# Side-chain replacements in a minibinder against a MIP18 family-like domain

The target is a MIP18 family-like domain-containing protein, and the sequence used here may represent a single domain of it.

Target sequence: MKTTEEKIREALKKVIDPELGVSIVDLGLIYDVRYEAGEAEIEMTLTSPGCPLAPVIDKKVREAMEEVPEVKNVTVDLVWDPPWSKEAMSEELRAELGID

Starting binder, 73 residues: QKSRRSLRTLLRRLRRFLINFRISLRRIIEYSKNLSSKEAEEAYDNFFRYQRYRFEELIAALKEAIKKEIEAR

Folding the sequences together gives this model.
Amino acid sequence: MKTTEEKIREALKKVIDPELGVSIVDLGLIYDVRYEAGEAEIEMTLTSPGCPLAPVIDKKVREAMEEVPEVKNVTVDLVWDPPWSKEAMSEELRAELGID
Amino acid sequence: QKSRRSLRTLLRRLRRFLINFRISLRRIIEYSKNLSSKEAEEAYDNFFRYQRYRFEELIAALKEAIKKEIEAR
């Protein structure tokens, strides 16, 4: 039986980082997902704190949450601590992308 | 209606935003140390543009919640 949090995480897998062409989940950008009473809080990061794509990815995350009917409001908490590093990705994915 | 944002909840989110903003500011400063002046300026511009967007969204939500509180009196 899928929880609402599990449904949220599945929807997030569909959000693609437009620069790398990889799901934000596979990039290891999702730090936490919290859900209570219709309120979803997505704690996540980007590959750098100066990334110009923050508004685009924020929008794509909010749009993906529309696929989860239990979610009535979305908060995207973009944080940079701990800092993201390429080790958040699998070795297979890093090789596929030509990173190390 | 089904998921009503309260002043208490929004104030908690504001407090968390400010804490995270302080931490994130340290990160952008550290990140920029390895950049050229031009790249650092762009990184700062992108960072602050998004922080402003998020802060303004919080302020708008707080204003709406306060308006509803006043109307309920």
């Amino acid at each position: 039986m899928k929880t609402t949090e599990e449904k949220i995480r599945e929807a997030l897998k569909k959000v693609i980082d437009p620069e790398l062409g990889v799901s934000i989940v596979d990039l290891g950008l999702i730090y936490d997902v919290r859900y209570e009473a219709g309120e979803a809080e997505i704690e996540m990061t980007l590959t750098s704190p100066g990334c110009p794509l923050a508004p685009v990815i924020d929008k794509k995350v909010r749009e993906a949450m529309e696929e989860v009917p239990e979610v009535k409001n979305v908060t995207v908490d973009l944080v940079w601590d701990p800092p993201w590093s390429k080790e958040a990705m699998s070795e297979e994915l890093r090789a596929e992308l030509g990173i190390d | 209606q089904k998921s009503r944002r309260s002043l208490r909840t929004l104030l908690r989110r504001l407090r968390r935003f400010l804490i995270n903003f302080r931490i994130s500011l340290r990160r952008i400063i550290e990140y920029s140390k390895n950049l050229s002046s031009k790249e650092a300026e762009e990184a700062y511009d992108n960072f602050f543009r998004y922080q402003r967007y998020r802060f303004e969204e919080l302020i708008a939500a707080l204003k709406e919640a306060i308006k509803k509180e006043i109307e309920a009196r």

The site on the target includes two loop segments, Ser48 to Pro52 and Val79 to Pro83, that expose proline, tryptophan and valine surfaces. Beside them lie a helix bearing Ala54, Pro55, Asp58 and Arg62, and strands bearing Arg34, Glu39, Glu41 and Thr75 to Leu78. The binder meets this site with two helices.

All structures and effects on binding are computed estimates, and none has been measured. Each design is made from and compared with the reference, the best design up to that point. Replacements are always in the binder.

## 1. Arg27 to Leu, Ile28 to Leu and Ala43 to Glu

In the first helix, Arg27 hydrogen-bonds to the backbone of target Trp80 and lies against Trp80 and Pro83, while Ile28 rests on target Pro49. Ala43, in the second helix, grazes target Gly50. The sequence containing these replacements is predicted to bind much more loosely, and the starting design remains the reference.

No reliable placement on the target emerges. A larger, charged side chain may fit poorly beside Gly50, but this design cannot separate the three effects.

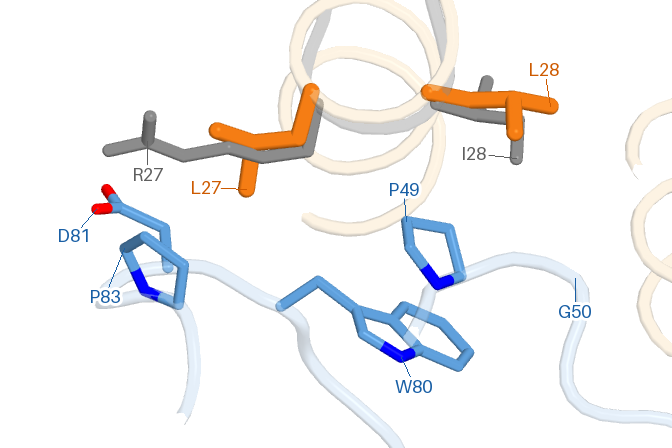
Arg27 to Leu and Ile28 to Leu near target Pro49, Trp80 and Pro83, with old side chains gray, new ones orange and target residues blue. In every panel, a dashed line is a polar contact in that particular model; the text goes by what most predictions agree on, which may be fewer bonds.

## 2. Arg16 to Lys

Arg16, in the first helix, forms salt bridges with target Glu41 and Asp77, close to the like charge of target Arg34. This replacement leaves the predicted interaction essentially alone and is not kept.

Lys16 preserves both salt bridges, although binder Arg13 loses its own with target Glu41. Either long, positive side chain appears able to serve this acidic patch.

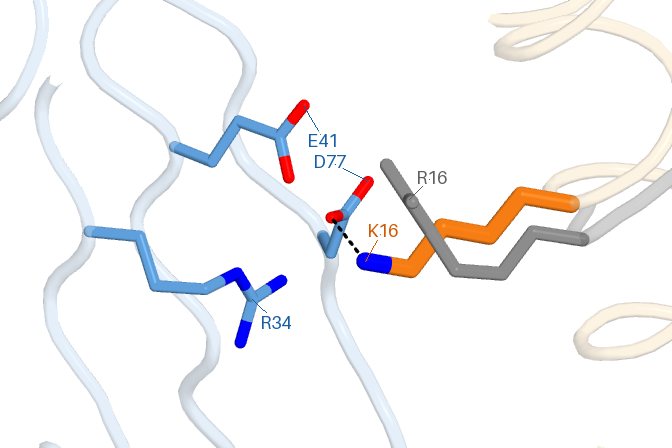
Arg16 to Lys beside target Arg34, Glu41 and Asp77.

## 3. Arg13 to Lys, Ser24 to Met and Ile28 to Met

Along the first helix, Arg13 pairs with target Glu39 and Glu41 and hydrogen-bonds to Thr75. Ser24 touches target Trp80, and Ile28 touches target Pro49. All told, the variant is predicted to bind more weakly, so the reference stands.

The binding geometry is too uncertain to assign contacts. Lysine offers fewer hydrogen-bond donors than arginine, and methionine needs more room than serine, but neither explanation is tested separately.

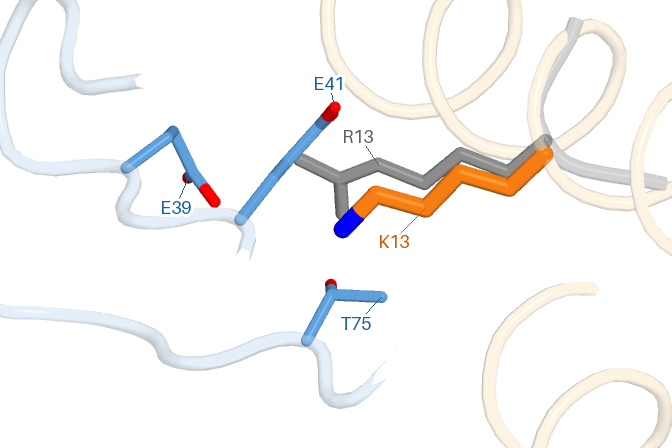
Arg13 to Lys near target Glu39, Glu41 and Thr75, with the variant superimposed on the earlier design's pose.

## 4. Lys2 to Gln

Lys2 lies in a loop at the start of the binder and has no persistent contact with the target. Predicted affinity after the replacement is about the same, and the reference is retained.

Gln2 also stays clear of the target, which probably explains why losing the charge matters little.

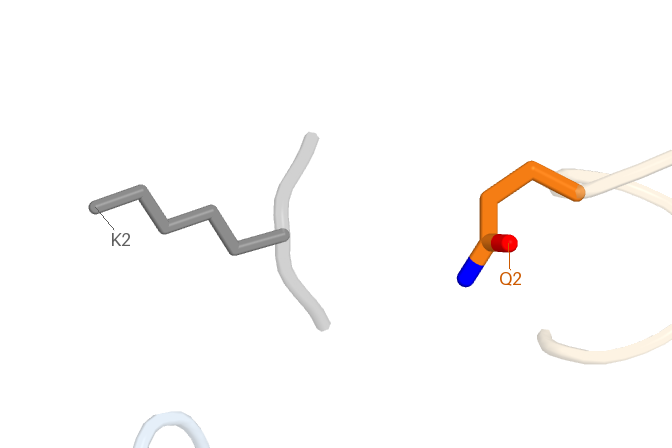
Lys2 to Gln, with the old binder superimposed on the new pose and no target residue near enough to draw.

## 5. Arg54 to Pro

Arg54, in the second helix, hydrogen-bonds to the backbone of target Val76 and pairs with Asp77, while sitting near the positive target Arg62. This replacement sharply lowers predicted affinity and is discarded.

The variant has no dependable docked position. Proline lacks the backbone amide hydrogen that a helix needs, so it probably distorts a helix that carries several interface residues.

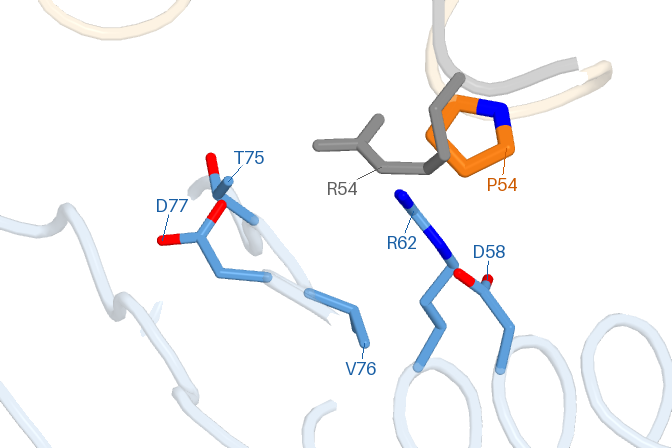
Arg54 to Pro near target Arg62, Val76 and Asp77, with the variant superimposed on the earlier design's pose.

## 6. Ile23 to Arg, Ser24 to Gly and Ile28 to Leu

These first-helix residues face the target loops: Ile23 touches Asp81, Ser24 touches Trp80 and Ile28 touches Pro49. The sequence containing all three replacements is predicted to bind more tightly and becomes the reference.

Arg23 forms a salt bridge with target Asp81 and lies against Trp80. Gly24 only brushes target Pro49 and Trp80, and Leu28 keeps the Pro49 contact. Binder Asn20 gains a backbone hydrogen bond to target Trp80, while binder Arg54 reaches target Leu78 and is no longer close to Arg62. The helix may settle better against the loops, although the gain cannot be assigned to any one replacement.

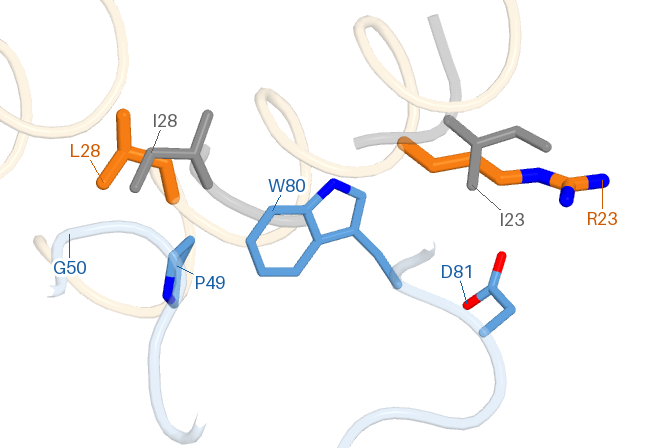
Ile28 to Leu and Ile23 to Arg beside target Pro49, Trp80 and Asp81.

## 7. Tyr50 to Asp

Tyr50, in the second helix, covers target Ala54, Pro55, Asp58 and Leu78 and hydrogen-bonds to Asp58. The replacement greatly weakens the predicted interaction and is dropped.

Asp50 makes only marginal contact with target Ala54 and Leu78, and binder Arg12, Arg13 and Asn20 each lose a polar interaction. The likely cost is that a largely nonpolar patch loses its cover while a negative charge arrives near target Asp58.

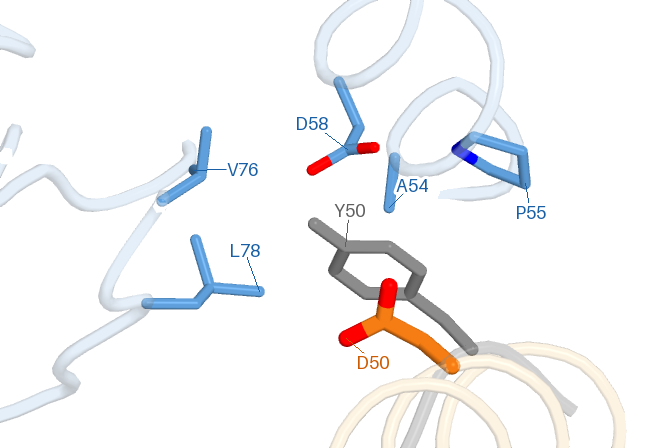
Tyr50 to Asp beside target Ala54, Pro55, Asp58 and Leu78.

## 8. Arg27 to Leu

In the current reference, Arg27 hydrogen-bonds to the backbone of target Trp80 and touches Pro83. Overall, the Leu27 variant is predicted to bind more strongly, and it becomes the reference.

Leu27 contacts target Pro49, Trp80 and Pro83, spanning both loops. Nonpolar contact with these rings apparently outweighs the lost hydrogen bond and the loss of the salt bridge between binder Arg23 and target Asp81. Leu27 and Leu28 both appear in design 1, which casts suspicion on its Glu43, although the surrounding sequence also differs.

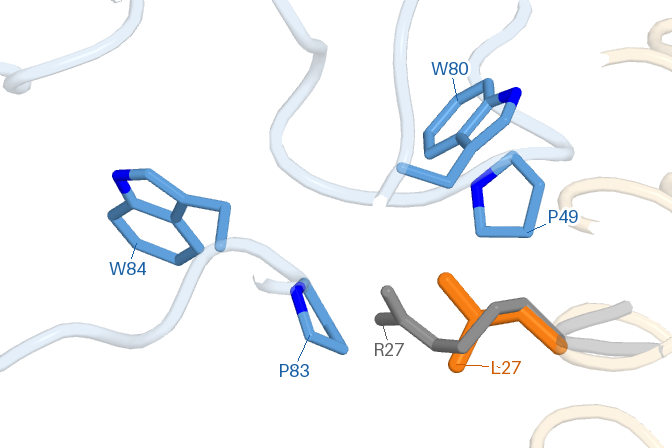
Arg27 to Leu among target Pro49, Trp80 and Pro83.

## 9. Tyr50 to Phe

Tyr50 lays its ring on target Ala54, Pro55, Asp58 and Leu78, and its hydroxyl bonds to Asp58. Computed affinity after the replacement is essentially unchanged, so the reference keeps tyrosine.

Phe50 touches the same residues without the hydrogen bond. Taken with design 7, this suggests that the ring matters much more than the hydroxyl.

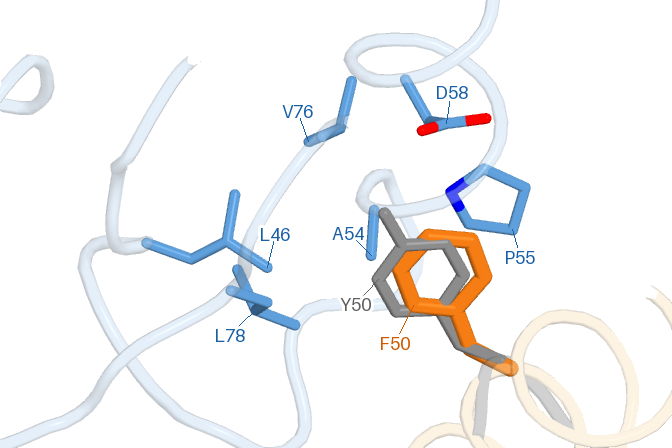
Tyr50 to Phe beside target Ala54, Pro55, Asp58 and Leu78.

## 10. Leu27 to Ile

Leu27 sits among target Pro49, Trp80 and Pro83. Exchanging it for its isomer lowers predicted affinity by a wide margin, and leucine stays.

Ile27 touches target Trp80 and Asp81 but neither proline, and binder Asn20 and Arg54 both lose contact with target Leu78. Isoleucine branches next to the backbone, which probably prevents it from reaching across the two loops. Nonpolar character alone appears insufficient here.

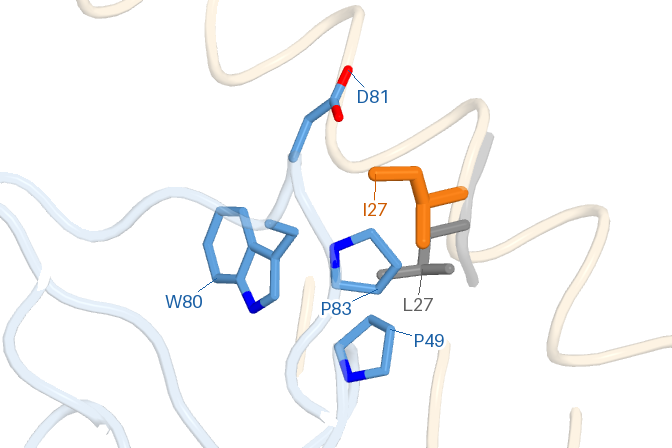
Leu27 to Ile near target Pro49, Trp80, Asp81 and Pro83.

## 11. Arg54 to Leu

Arg54 now hydrogen-bonds to the backbone of target Val76 and rests on Leu78. The sequence containing Leu54 is predicted to bind more tightly and is carried forward as the reference.

Leu54 gives up the hydrogen bond and keeps the Leu78 contact. Binder Tyr31 and Asn46 gain contacts with target Pro49 and Cys51, respectively, and binder Tyr50 trades target Pro55 for Leu46. Leucine plausibly suits the nonpolar Leu78 and removes a positive charge from the vicinity of target Arg62. Unlike proline, it also favors a helix.

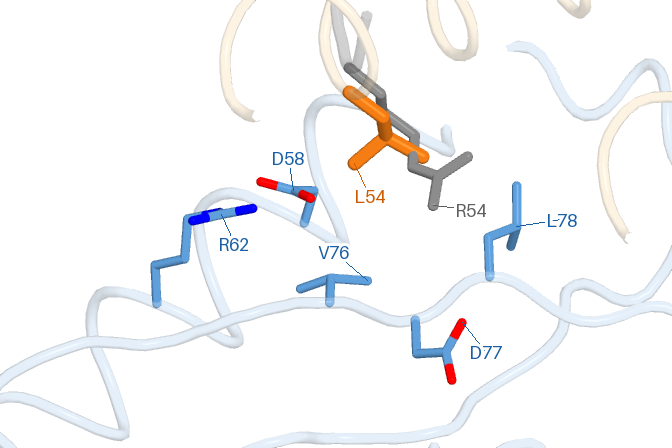
Arg54 to Leu near target Arg62, Val76 and Leu78.

## 12. Thr9 to Arg

Thr9, early in the first helix, makes no lasting contact with the target. The replacement has little effect on the predicted interaction and is not adopted.

Arg9 finds no stable partner either, and binder Arg13 loses its hydrogen bond to target Thr75. Added positive charge seems to offer little without a partner.

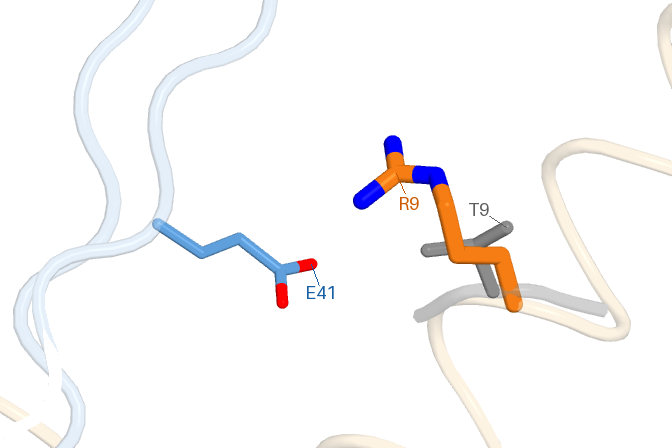
Thr9 to Arg, shown with target Glu41.

## 13. Glu41 to Ala

The binder's own Glu41, in the second helix, does not engage the target. On balance, the Ala41 variant is predicted to bind no differently, and the reference stands.

Alanine likewise makes no regular contact, consistent with a position outside the interface.

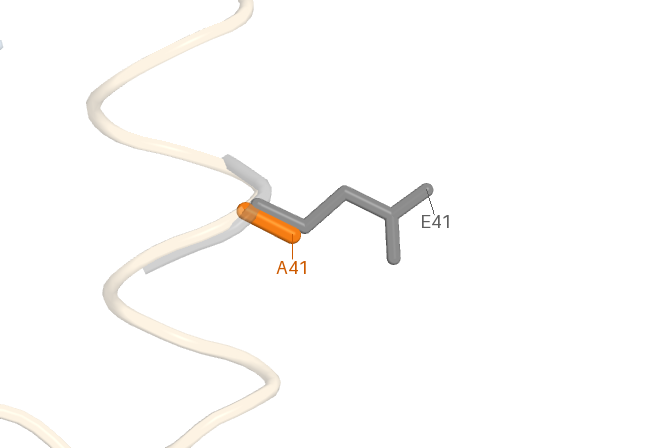
Binder Glu41 to Ala, with no target residue near enough to draw.

## 14. Arg23 to Ser

Arg23 leans on target Asp81, no longer forming a salt bridge with it. Expected affinity after the replacement is about the same, and arginine is retained.

Ser23 only skims target Trp80. The long side chain therefore seems to contribute little in this reference, whatever its role in design 6.

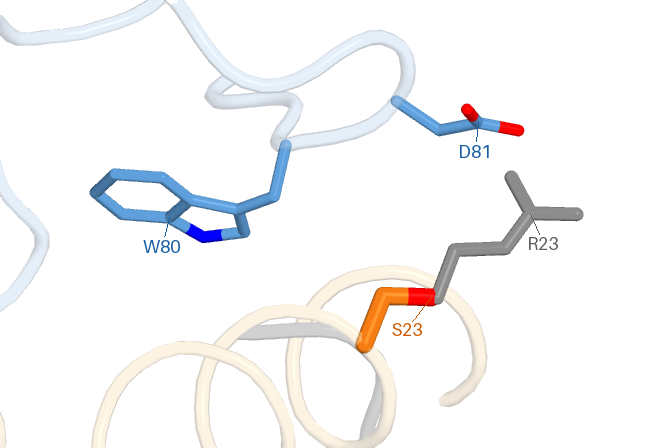
Arg23 to Ser beside target Trp80 and Asp81.

## 15. Arg16 to Tyr, Gly24 to Val and Glu57 to Asp

Arg16 pairs with target Asp77 near Arg34, and Gly24 lightly touches target Pro49 and Trp80. Glu57, in the second helix, pairs with target Arg62. Together the replacements lower predicted affinity substantially, and none is kept.

No trustworthy complex is obtained. Tyrosine cannot form the salt bridge, valine may crowd the target loops and aspartate has a shorter reach than glutamate. Any of these could contribute.

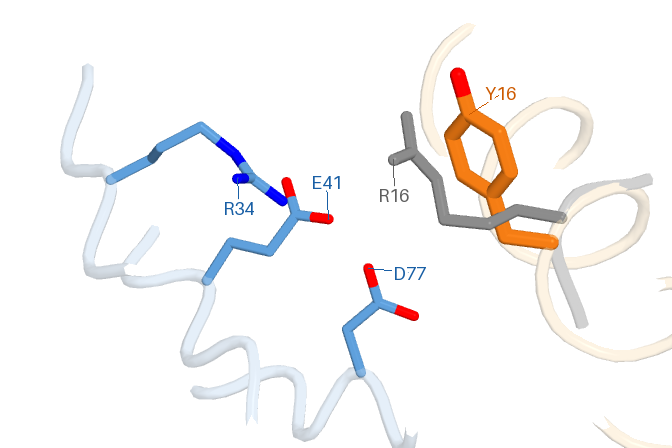
Arg16 to Tyr near target Arg34, Glu41 and Asp77, with the variant superimposed on the earlier design's pose.

## 16. Leu27 to Tyr

Leu27 links the target loops through Pro49, Trp80 and Pro83. The sequence containing Tyr27 is predicted to bind about as tightly, so the reference is unchanged.

Tyrosine keeps all of these contacts, while binder Arg23 loses its contact with target Asp81. Like leucine, tyrosine is unbranched at the first side-chain carbon, supporting the inference that reach and shape govern this position.

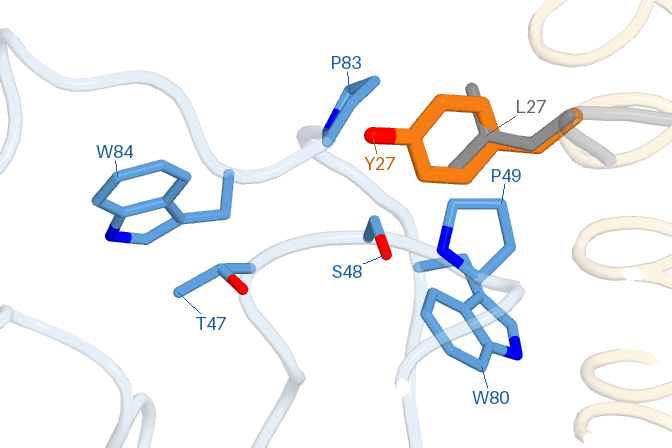
Leu27 to Tyr among target Pro49, Trp80 and Pro83.

## The resulting design

The best design overall is design 11, which carries Ile23 to Arg, Ser24 to Gly, Arg27 to Leu, Ile28 to Leu and Arg54 to Leu. It is predicted to bind far better than the starting design, and its interface is modelled with confidence.

Final sequence: QKSRRSLRTLLRRLRRFLINFRRGLRLLIEYSKNLSSKEAEEAYDNFFRYQRYLFEELIAALKEAIKKEIEAR

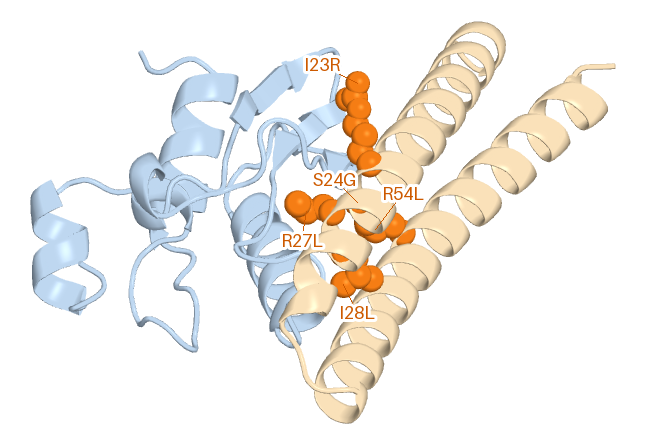
The whole final complex, with the target pale blue, the binder pale orange and side chains that differ from the start as orange spheres.

## What the target wants from a binder

The predictions favor well-fitted nonpolar contact at binder positions 27, 50 and 54. Position 27 suits leucine or tyrosine, which reach target Pro49, Trp80 and Pro83 together. Position 50 suits an aromatic ring over target Ala54 and Leu78, with the hydroxyl optional. Position 54 suits leucine against target Leu78. Binder Leu28, Tyr31, Asn46 and Phe47 add contacts along the target loops.

Polar contacts flank this core. Binder Arg13 bonds to target Thr75, binder Tyr53 bonds to target Asp58 and Arg62, and binder Arg16 and Glu57 pair with target Asp77 and Arg62, respectively. Lysine serves comparably at 16 in the starting design. A small residue at 24 also looks preferable, although the evidence there, as at 13 and 57, comes only from combined replacements. Positions 2, 9, 23 and 41 tolerate the single replacements tried.

The predictions argue most clearly against isoleucine at 27, aspartate at 50 and proline at 54, which appear respectively to misfit the loops, uncover the nonpolar patch and disturb the helix.